# Mutations at an antibody interface with a putative bacterial transcriptional regulator

An arginine in a loop of the target, a putative bacterial transcriptional regulator, meets both chains of the starting antibody Fv through aromatic packing, salt bridges and hydrogen bonds. All structures and binding outcomes described here are computed, and none is measured.

Target sequence: MASRPSTKKTSAGEALGLKLLQSVREMKAGQAARTTKVEPNEVVQARENTGLSQAQFAEALSISKRTLQEWEQGRRSPSGAAQTLIRIAMKHPEIVREALA

Starting design: VH: QVQLPESGPRLVKPSETLSLTCSVSGESISSSRRLYTWIRQHPGKGLEWIGNILNTGLTSYSPSLKTRLTISIDTSKNQFYLRLNSATAADTAVYYCARALEVDVRGESLFTGMDVWGQGTTVTVSS VL: DIVMTQSPLSLPVTPGEPASISCRSSQSLDEDDPDNDLDWYLQKPGQSPQLLIYLASNRASGVPDRFSGSGSGTYFTLKISRVEAEDVGVYYCMQETYLPYTFGQGTKVEIK

Predicted complex (target, then binder):
């Protein structure tokens, strides 16, 4: 287990963290213009931008596949925190793909 | 007072298309988020969910029917529709349209329950 | 598909008596999230179904206080504290947690 001595995250992990921070800053800068609820088509588009299945996307966001299916069907509308995650995934799908690791 | 009368032919021949209309009165389909549902009740059996449609046109279908099923909506006519191709005797039922209740659960909007139903229309599939 | 099993299937009652109907699902309705999306409907003779209870325990608007729902997971109960003659008909439970949404087979409540 020679790789354990380097306990620090690789540059990939630091890059992911920086992208997330930048995405949060960008979302906050546009927050007044984005007060409407996330629509089902935005959820589907965010997932399709990642290339992930419903199961994989739900896992990456730490939600149930059931919840994601309801959002995409429009039966359930995401809450405030979930809305932010969906919009981040739309703009920065690579962050979501990396979270699956 | 919201009402959802169903209309359409009462007799359909096998292999033909079953087509029904739900006319929404007492509310506008386009004025807020709405979820409308088709349900059927078979003779001597219980109720079966067919599918639903958001006022934006987004649909969800029962998997057992989805290859034959189209649900659509026309906001300008304040109507939504059921089209079931290749009808068989197994499609004989009373057909209802209904509207989902929208509630807030922990800050999320959720459609649940059907708080308004049409009167039902009987469709018989017979040669 | 989730099978919803109601018991009893026939329930003769005397007005003023309490009544209880159970509904059991073949899978838990709260395993993936805490919502138990379970409805109860009454279909009076010659009428369309009407909503009584949503999310297992919430009374729909205009439903009398004598109706109450409870339960979670796989077992749900509708109770009528004092049955009235107007309460006759067929009661259905319905799960709206997993596609396809499914109904129980119905419980016929009738005056005896």
């Amino acid at each position: 287990m020679a790789s354990r001595p380097s306990t620090k995250k690789t540059s990939a992990g630091e890059a992911l963290g920086l992208k997330l921070l930048q995405s949060v800053r960008e979302m906050k800068a546009g927050q007044a213009a984005r007060t409407t609820k996330v629509e089902p088509n935005e959820v589907v588009q965010a997932r399709e931008n990642t290339g992930l299945s419903q199961a994989q996307f739900a896992e990456a966001l730490s939600i149930s596949k059931r919840t994601l299916q309801e959002w995409e069907q429009g039966r359930r509308s995401p809450s405030g925190a979930a809305q932010t995650l969906i919009r981040i995934a739309m703009k920065h799908p690579e962050i979501v793909r990396e979270a699956l690791a | 007072q919201v009402q959802l009368p169903e209309s359409g032919p009462r007799l359909v021949k096998p292999s033909e298309t079953l087509s029904l209309t739900c006319s929404v009165s007492g509310e506008s389909i386009s004025s807020s988020r709405r979820l409308y549902t088709w349900i059927r009740q078979h003779p001597g059996k219980g109720l079966e969910w067919i599918g639903n449609i958001l006022n934006t046109g987004l649909t969800s279908y029962s998997p057992s029917l989805k290859t034959r099923l189209t649900i659509s909506i026309d906001t300008s006519k304040n109507q939504f529709y059921l089209r079931l191709n290749s009808a068989t005797a197994a499609d004989t039922a009373v057909y209802y349209c209904a509207r989902a209740l929208e509630v807030d659960v922990r800050g999320e909007s959720l459609f649940t329950g059907m708080d308004v139903w049409g009167q039902g229309t009987t469709v018989t599939v017979s040669s | 598909d989730i099978v919803m099993t109601q018991s009893p299937l026939s329930l003769p009652v005397t007005p003023g008596e309490p009544a209880s109907i159970s509904c059991r699902s073949s899978q838990s309705l709260d395993e993936d999230d805490p919502d138990n999306d379970l409805d109860w409907y009454l279909q009076k003779p010659g009428q369309s179904p009407q909503l009584l209870i949503y999310l297992a325990s919430n009374r729909a608007s205009g439903v009398p206080d004598r109706f109450s729902g409870s339960g979670s997971g796989t077992y749900f109960t509708l109770k009528i504290s004092r049955v009235e003659a107007e309460d006759v008909g067929v009661y259905y439970c319905m799960q709206e947690t997993y596609l396809p949404y499914t109904f129980g087979q119905g419980t016929k409540v009738e005056i005896k």

Residues are numbered sequentially along each chain, without an antibody numbering scheme. Each mutant is compared with its parent sequence, the best design at that point.

## Heavy-chain L54Q

Heavy-chain L54, in CDR-H2, rests against target G74. The L54Q mutant is predicted to associate far less readily than the parent sequence. No reliable pose emerges, but a polar amide may be a poor substitute for nonpolar packing.

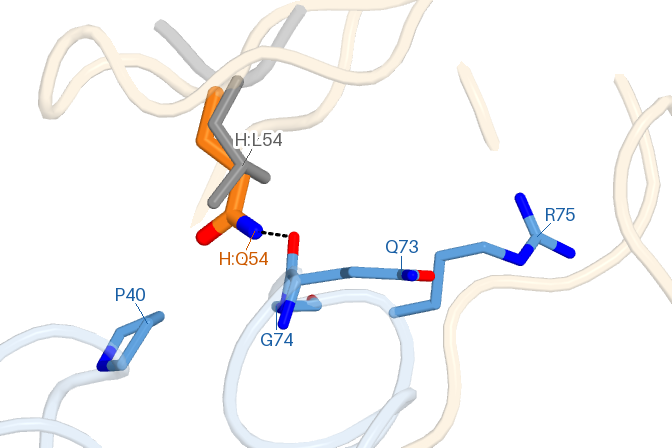
Heavy-chain L54Q near target P40, Q73, G74 and R75, with the old side chain gray, the new orange and target residues blue. Dashes in these pictures mark polar contacts in a single prediction; the text follows the consensus of the predictions, so the two can differ.

## Light-chain D37G

Light-chain D37, in CDR-L1, forms a salt bridge with target R75 but lies near the like-charged target E70. The predicted binding outlook for D37G is positive, and it becomes the parent sequence.

Glycine only grazes target R66. The backbones of light-chain L29 and D35 gain hydrogen bonds to that arginine, and the light-chain T97 backbone gains one to target R75. Meanwhile, R75 loses a hydrogen bond to heavy-chain F111 and its salt bridge with light-chain E96. Reduced repulsion and a resettled loop plausibly outweigh these losses.

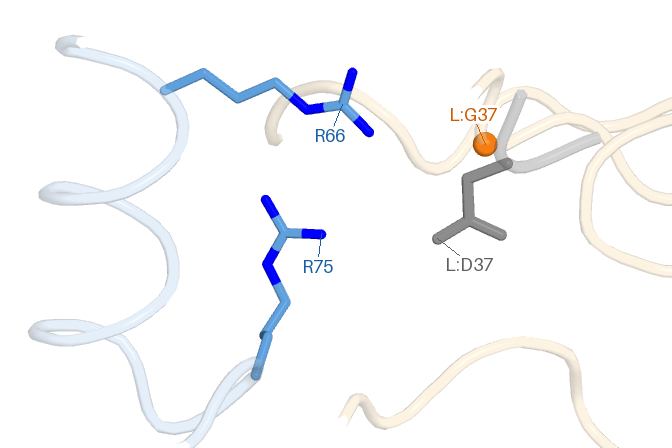
Light-chain D37G with target R66 and R75.

## Heavy-chain F111R + light-chain T97W

Heavy-chain F111, in CDR-H3, packs against target R75 and pairs with its backbone. Light-chain T97, in CDR-L3, touches target R66 and hydrogen-bonds to R75. Modelled binding by F111R + T97W trails that of the parent sequence.

The new arginine keeps the backbone pairing and adds hydrogen bonds to target G74, R75 and S77, but loses the packing. Tryptophan retains only the R66 contact, and several CDR-L1 contacts disappear. Either mutation could be responsible.

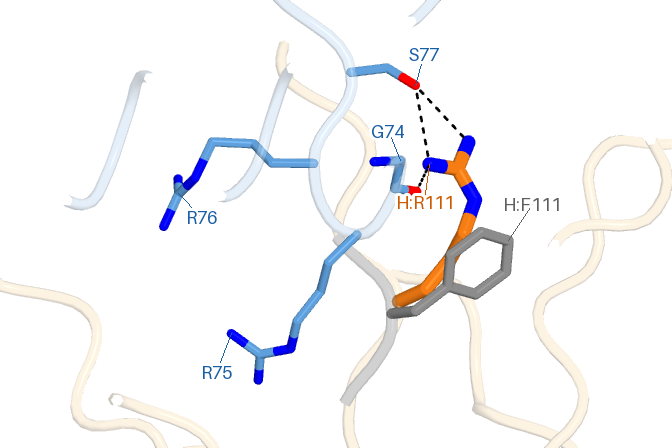
Heavy-chain F111R with target G74, R75, R76 and S77.

## Heavy-chain L58Y + L110A

Heavy-chain L58, in CDR-H2, lies against target P40 and Q73, and heavy-chain L110, in CDR-H3, against target R76. In this model, L58Y + L110A leaves the antibody better at binding, and both mutations are carried forward.

Tyrosine extends the packing to target N41 and E72 and hydrogen-bonds to the E72 backbone, while alanine still touches R76. Heavy-chain L54 and V105 now reach target P40 and R76, respectively, and light-chain D35 gains a salt bridge with target R66. The broader aromatic surface may help, although the two contributions cannot be separated.

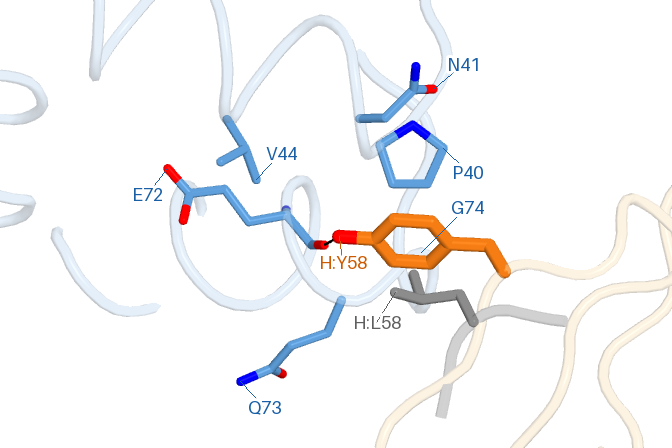
Heavy-chain L58Y with target P40, N41, E72 and Q73.

## Heavy-chain Y58V

Y58V replaces the tyrosine spanning target P40, N41, E72 and Q73. The antibody's predicted grip loosens. Valine reaches only P40, and heavy-chain V105 loses contact with target R76. A short, branched side chain seems unable to cover this patch.

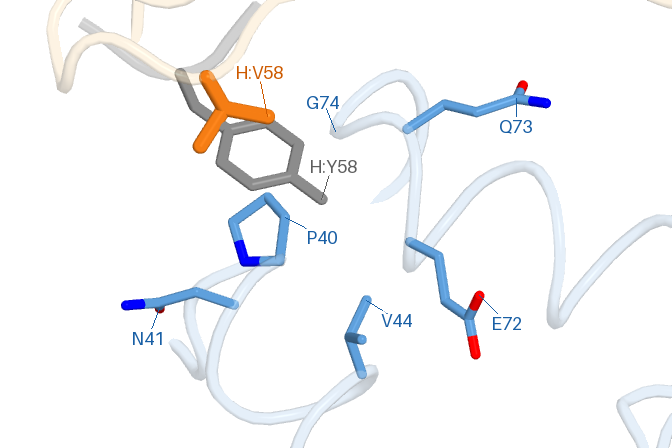
Heavy-chain Y58V with target P40, N41, E72 and Q73.

## Light-chain D32H + D33Q

Both CDR-L1 aspartates contact target R66, and light-chain D33 also hydrogen-bonds to target S64 and T67. The D32H + D33Q mutant is expected to associate less readily than the parent sequence. Histidine finds no lasting contact, while glutamine keeps R66 and T67 but loses S64. Removing negative charge beside an arginine may explain the decline, though neither mutation is tested alone.

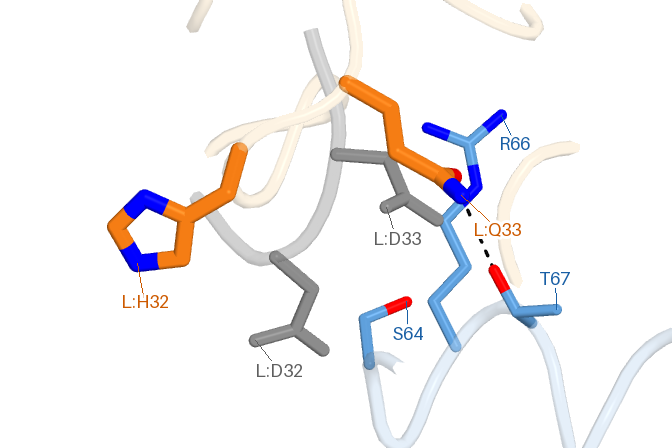
Light-chain D32H + D33Q with target S64, R66 and T67.

## Heavy-chain L54G

L54G removes the side chain that now rests on target P40. The computed binding outlook is strongly negative. The complex has no dependable pose, so lost nonpolar contact and added loop flexibility remain only possible causes.

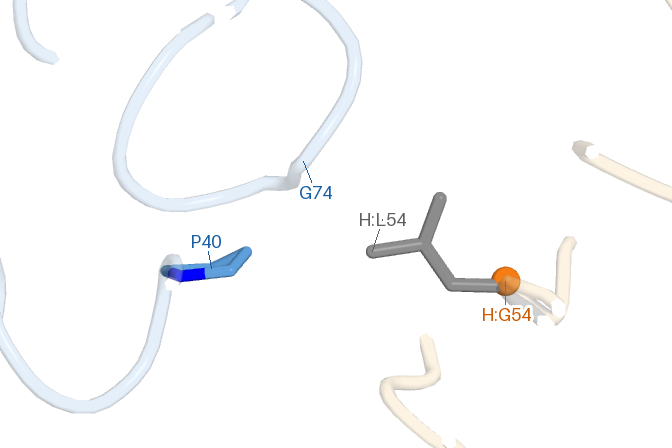
Heavy-chain L54G superimposed on the parent's pose, with target P40 and G74.

## Heavy-chain E108L

Heavy-chain E108, in CDR-H3, packs against target W71, R76 and P78, forms a salt bridge with R76, and hydrogen-bonds to W71 and the S79 backbone. Predicted binding by E108L falls far behind that of the parent sequence. Its placement is uncertain, probably because leucine can replace none of the carboxylate's polar interactions.

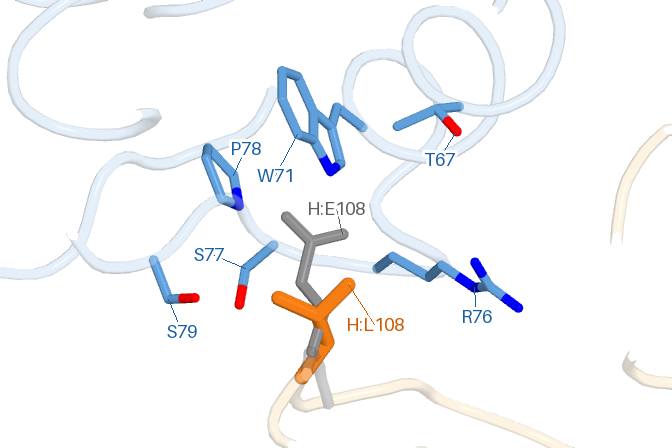
Heavy-chain E108L with target W71, R76, P78 and S79.

## Light-chain Y101R

Light-chain Y101, in CDR-L3, lies against target R75. In this model, Y101R leaves the antibody much worse at binding. No trustworthy pose results, but exchanging an aromatic ring for a positive charge beside arginine would plausibly turn packing into repulsion.

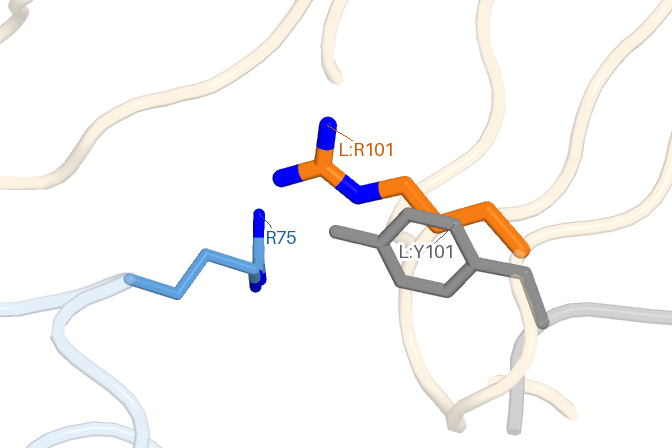
Light-chain Y101R with target R75.

## Light-chain L99P

L99P alters a CDR-L3 leucine that touches target Q73 and R75. The modelled grip loosens sharply, and the bound arrangement is unresolved. Proline may distort the loop as well as remove the leucine's packing.

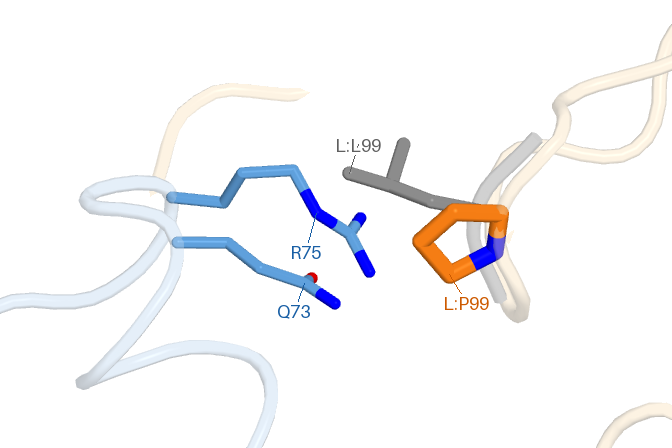
Light-chain L99P superimposed on the parent's pose, with target Q73 and R75.

## Heavy-chain S60T

Heavy-chain S60, in CDR-H2, makes only glancing contact with target Q73. The S60T mutant is predicted to associate far less readily than the parent sequence. Threonine nevertheless packs against Q73 and hydrogen-bonds to its backbone, while heavy-chain V105 loses target R76. These contacts do not explain so large a decline.

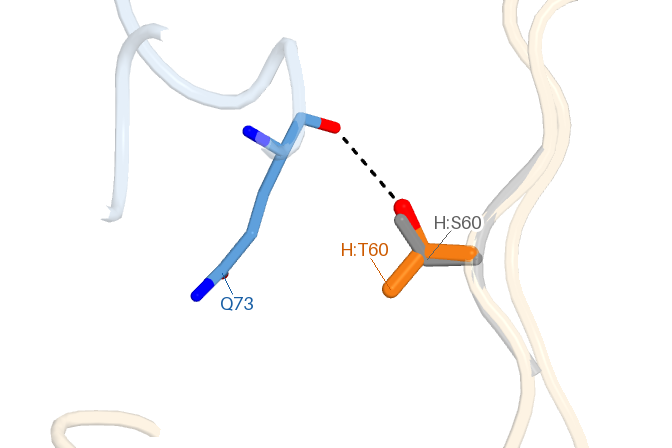
Heavy-chain S60T with target Q73.

## Light-chain G37H

G37H restores a side chain where glycine scarcely meets target R66. The predicted binding outlook is markedly negative. Histidine merely brushes target E70, so the contacts reveal little. Since glycine outperforms both aspartate and histidine, the loop may need space or backbone freedom here.

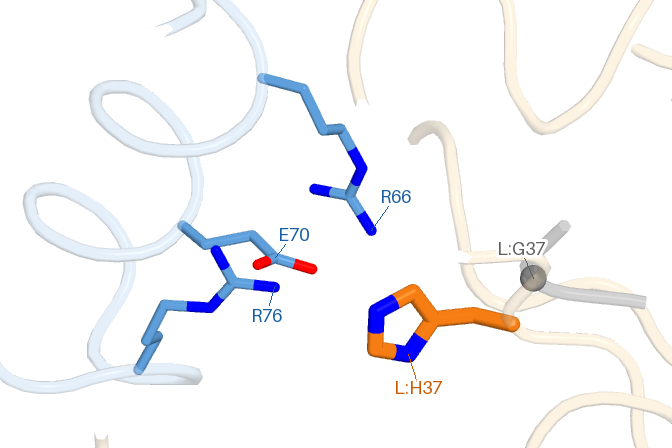
Light-chain G37H with target R66, E70 and R76.

## Heavy-chain L54P

L54P puts proline in place of the leucine contacting target P40. Computed binding trails that of the parent sequence by a wide margin, with no well-defined pose. Together with the glutamine and glycine results, this suggests a need for leucine's nonpolar bulk and shape.

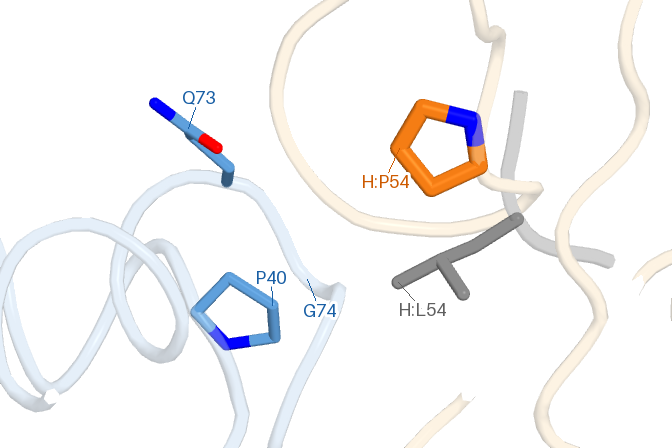
Heavy-chain L54P with target P40, Q73 and G74.

## Heavy-chain Y58R

Heavy-chain Y58 covers target P40, N41, E72 and Q73. In this model, Y58R makes the antibody a far poorer binder. Arginine touches P40 and hydrogen-bonds to N41 and the E72 backbone, but the wider packing disappears, as do contacts from heavy-chain L54 and V105. As with valine, the missing ring appears to matter, and hydrogen bonds do not compensate.

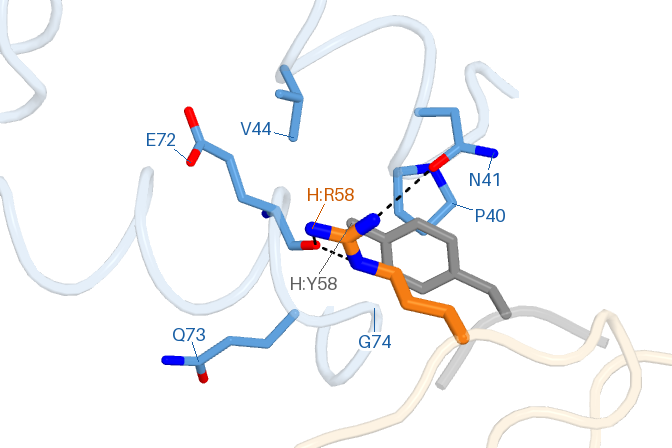
Heavy-chain Y58R with target P40, N41, E72 and Q73.

## Heavy-chain F111Y

F111Y adds a hydroxyl to the residue that packs and pairs backbones with target R75. The predicted grip stays about the same, and the parent sequence is retained. Both interactions persist, heavy-chain V105 gains a backbone hydrogen bond to target R76, and light-chain E96 lacks a salt bridge with R75. Either ring seems adequate.

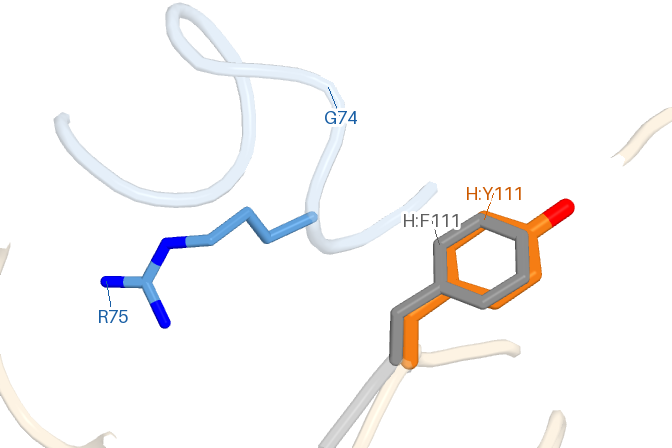
Heavy-chain F111Y with target G74 and R75.

## Light-chain D35E

Light-chain D35, in CDR-L1, forms salt bridges with target R66 and R76, and its backbone hydrogen-bonds to R66. The D35E mutant is predicted to associate more readily than the parent sequence and is adopted. The longer glutamate keeps the backbone hydrogen bond but neither salt bridge, so the contacts leave the gain unexplained.

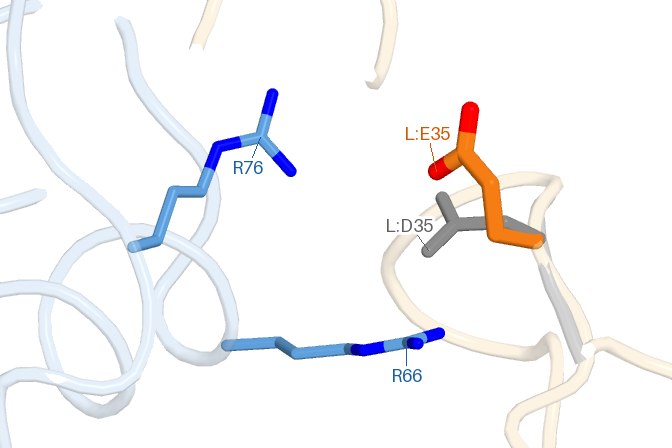
Light-chain D35E with target R66 and R76.

## The resulting design and the target's preferences

The best design combines heavy-chain L58Y + L110A with light-chain D35E + D37G. It is predicted to bind far better than the starting design, with a confidently modelled interface.

Final sequence: VH: QVQLPESGPRLVKPSETLSLTCSVSGESISSSRRLYTWIRQHPGKGLEWIGNILNTGYTSYSPSLKTRLTISIDTSKNQFYLRLNSATAADTAVYYCARALEVDVRGESAFTGMDVWGQGTTVTVSS VL: DIVMTQSPLSLPVTPGEPASISCRSSQSLDEDDPENGLDWYLQKPGQSPQLLIYLASNRASGVPDRFSGSGSGTYFTLKISRVEAEDVGVYYCMQETYLPYTFGQGTKVEIK

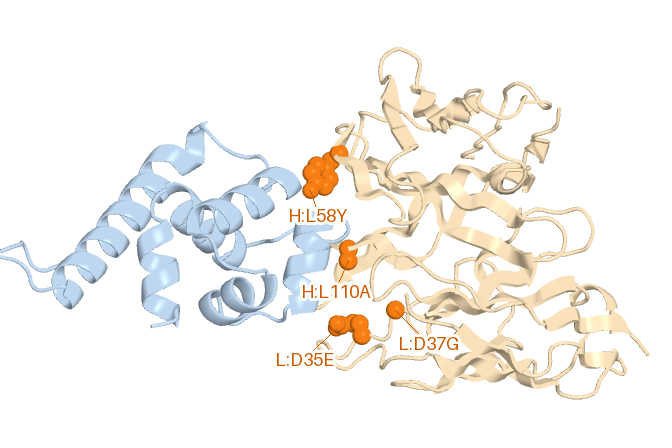
The final complex, with the target pale blue, the antibody pale orange and side chains that differ from the start as orange spheres.

Around target R75 and R76, the predictions favor glutamate at heavy-chain 108, phenylalanine or tyrosine at heavy-chain 111, and retention of light-chain L99 and Y101. Alanine suffices at heavy-chain 110, at least alongside heavy-chain Y58. The patch around target P40 prefers that broad tyrosine ring together with leucine at heavy-chain 54. Near target R66, the favored light chain keeps the aspartate pair at 32 and 33, with glutamate at 35 and glycine at 37.

The predictions disfavor arginine in place of the interface aromatics, proline in place of the contacting leucines, and added bulk at light-chain 37 or heavy-chain 60. Overall, they favor broad packing and selectively placed acidic side chains over simply adding hydrogen bonds or salt bridges.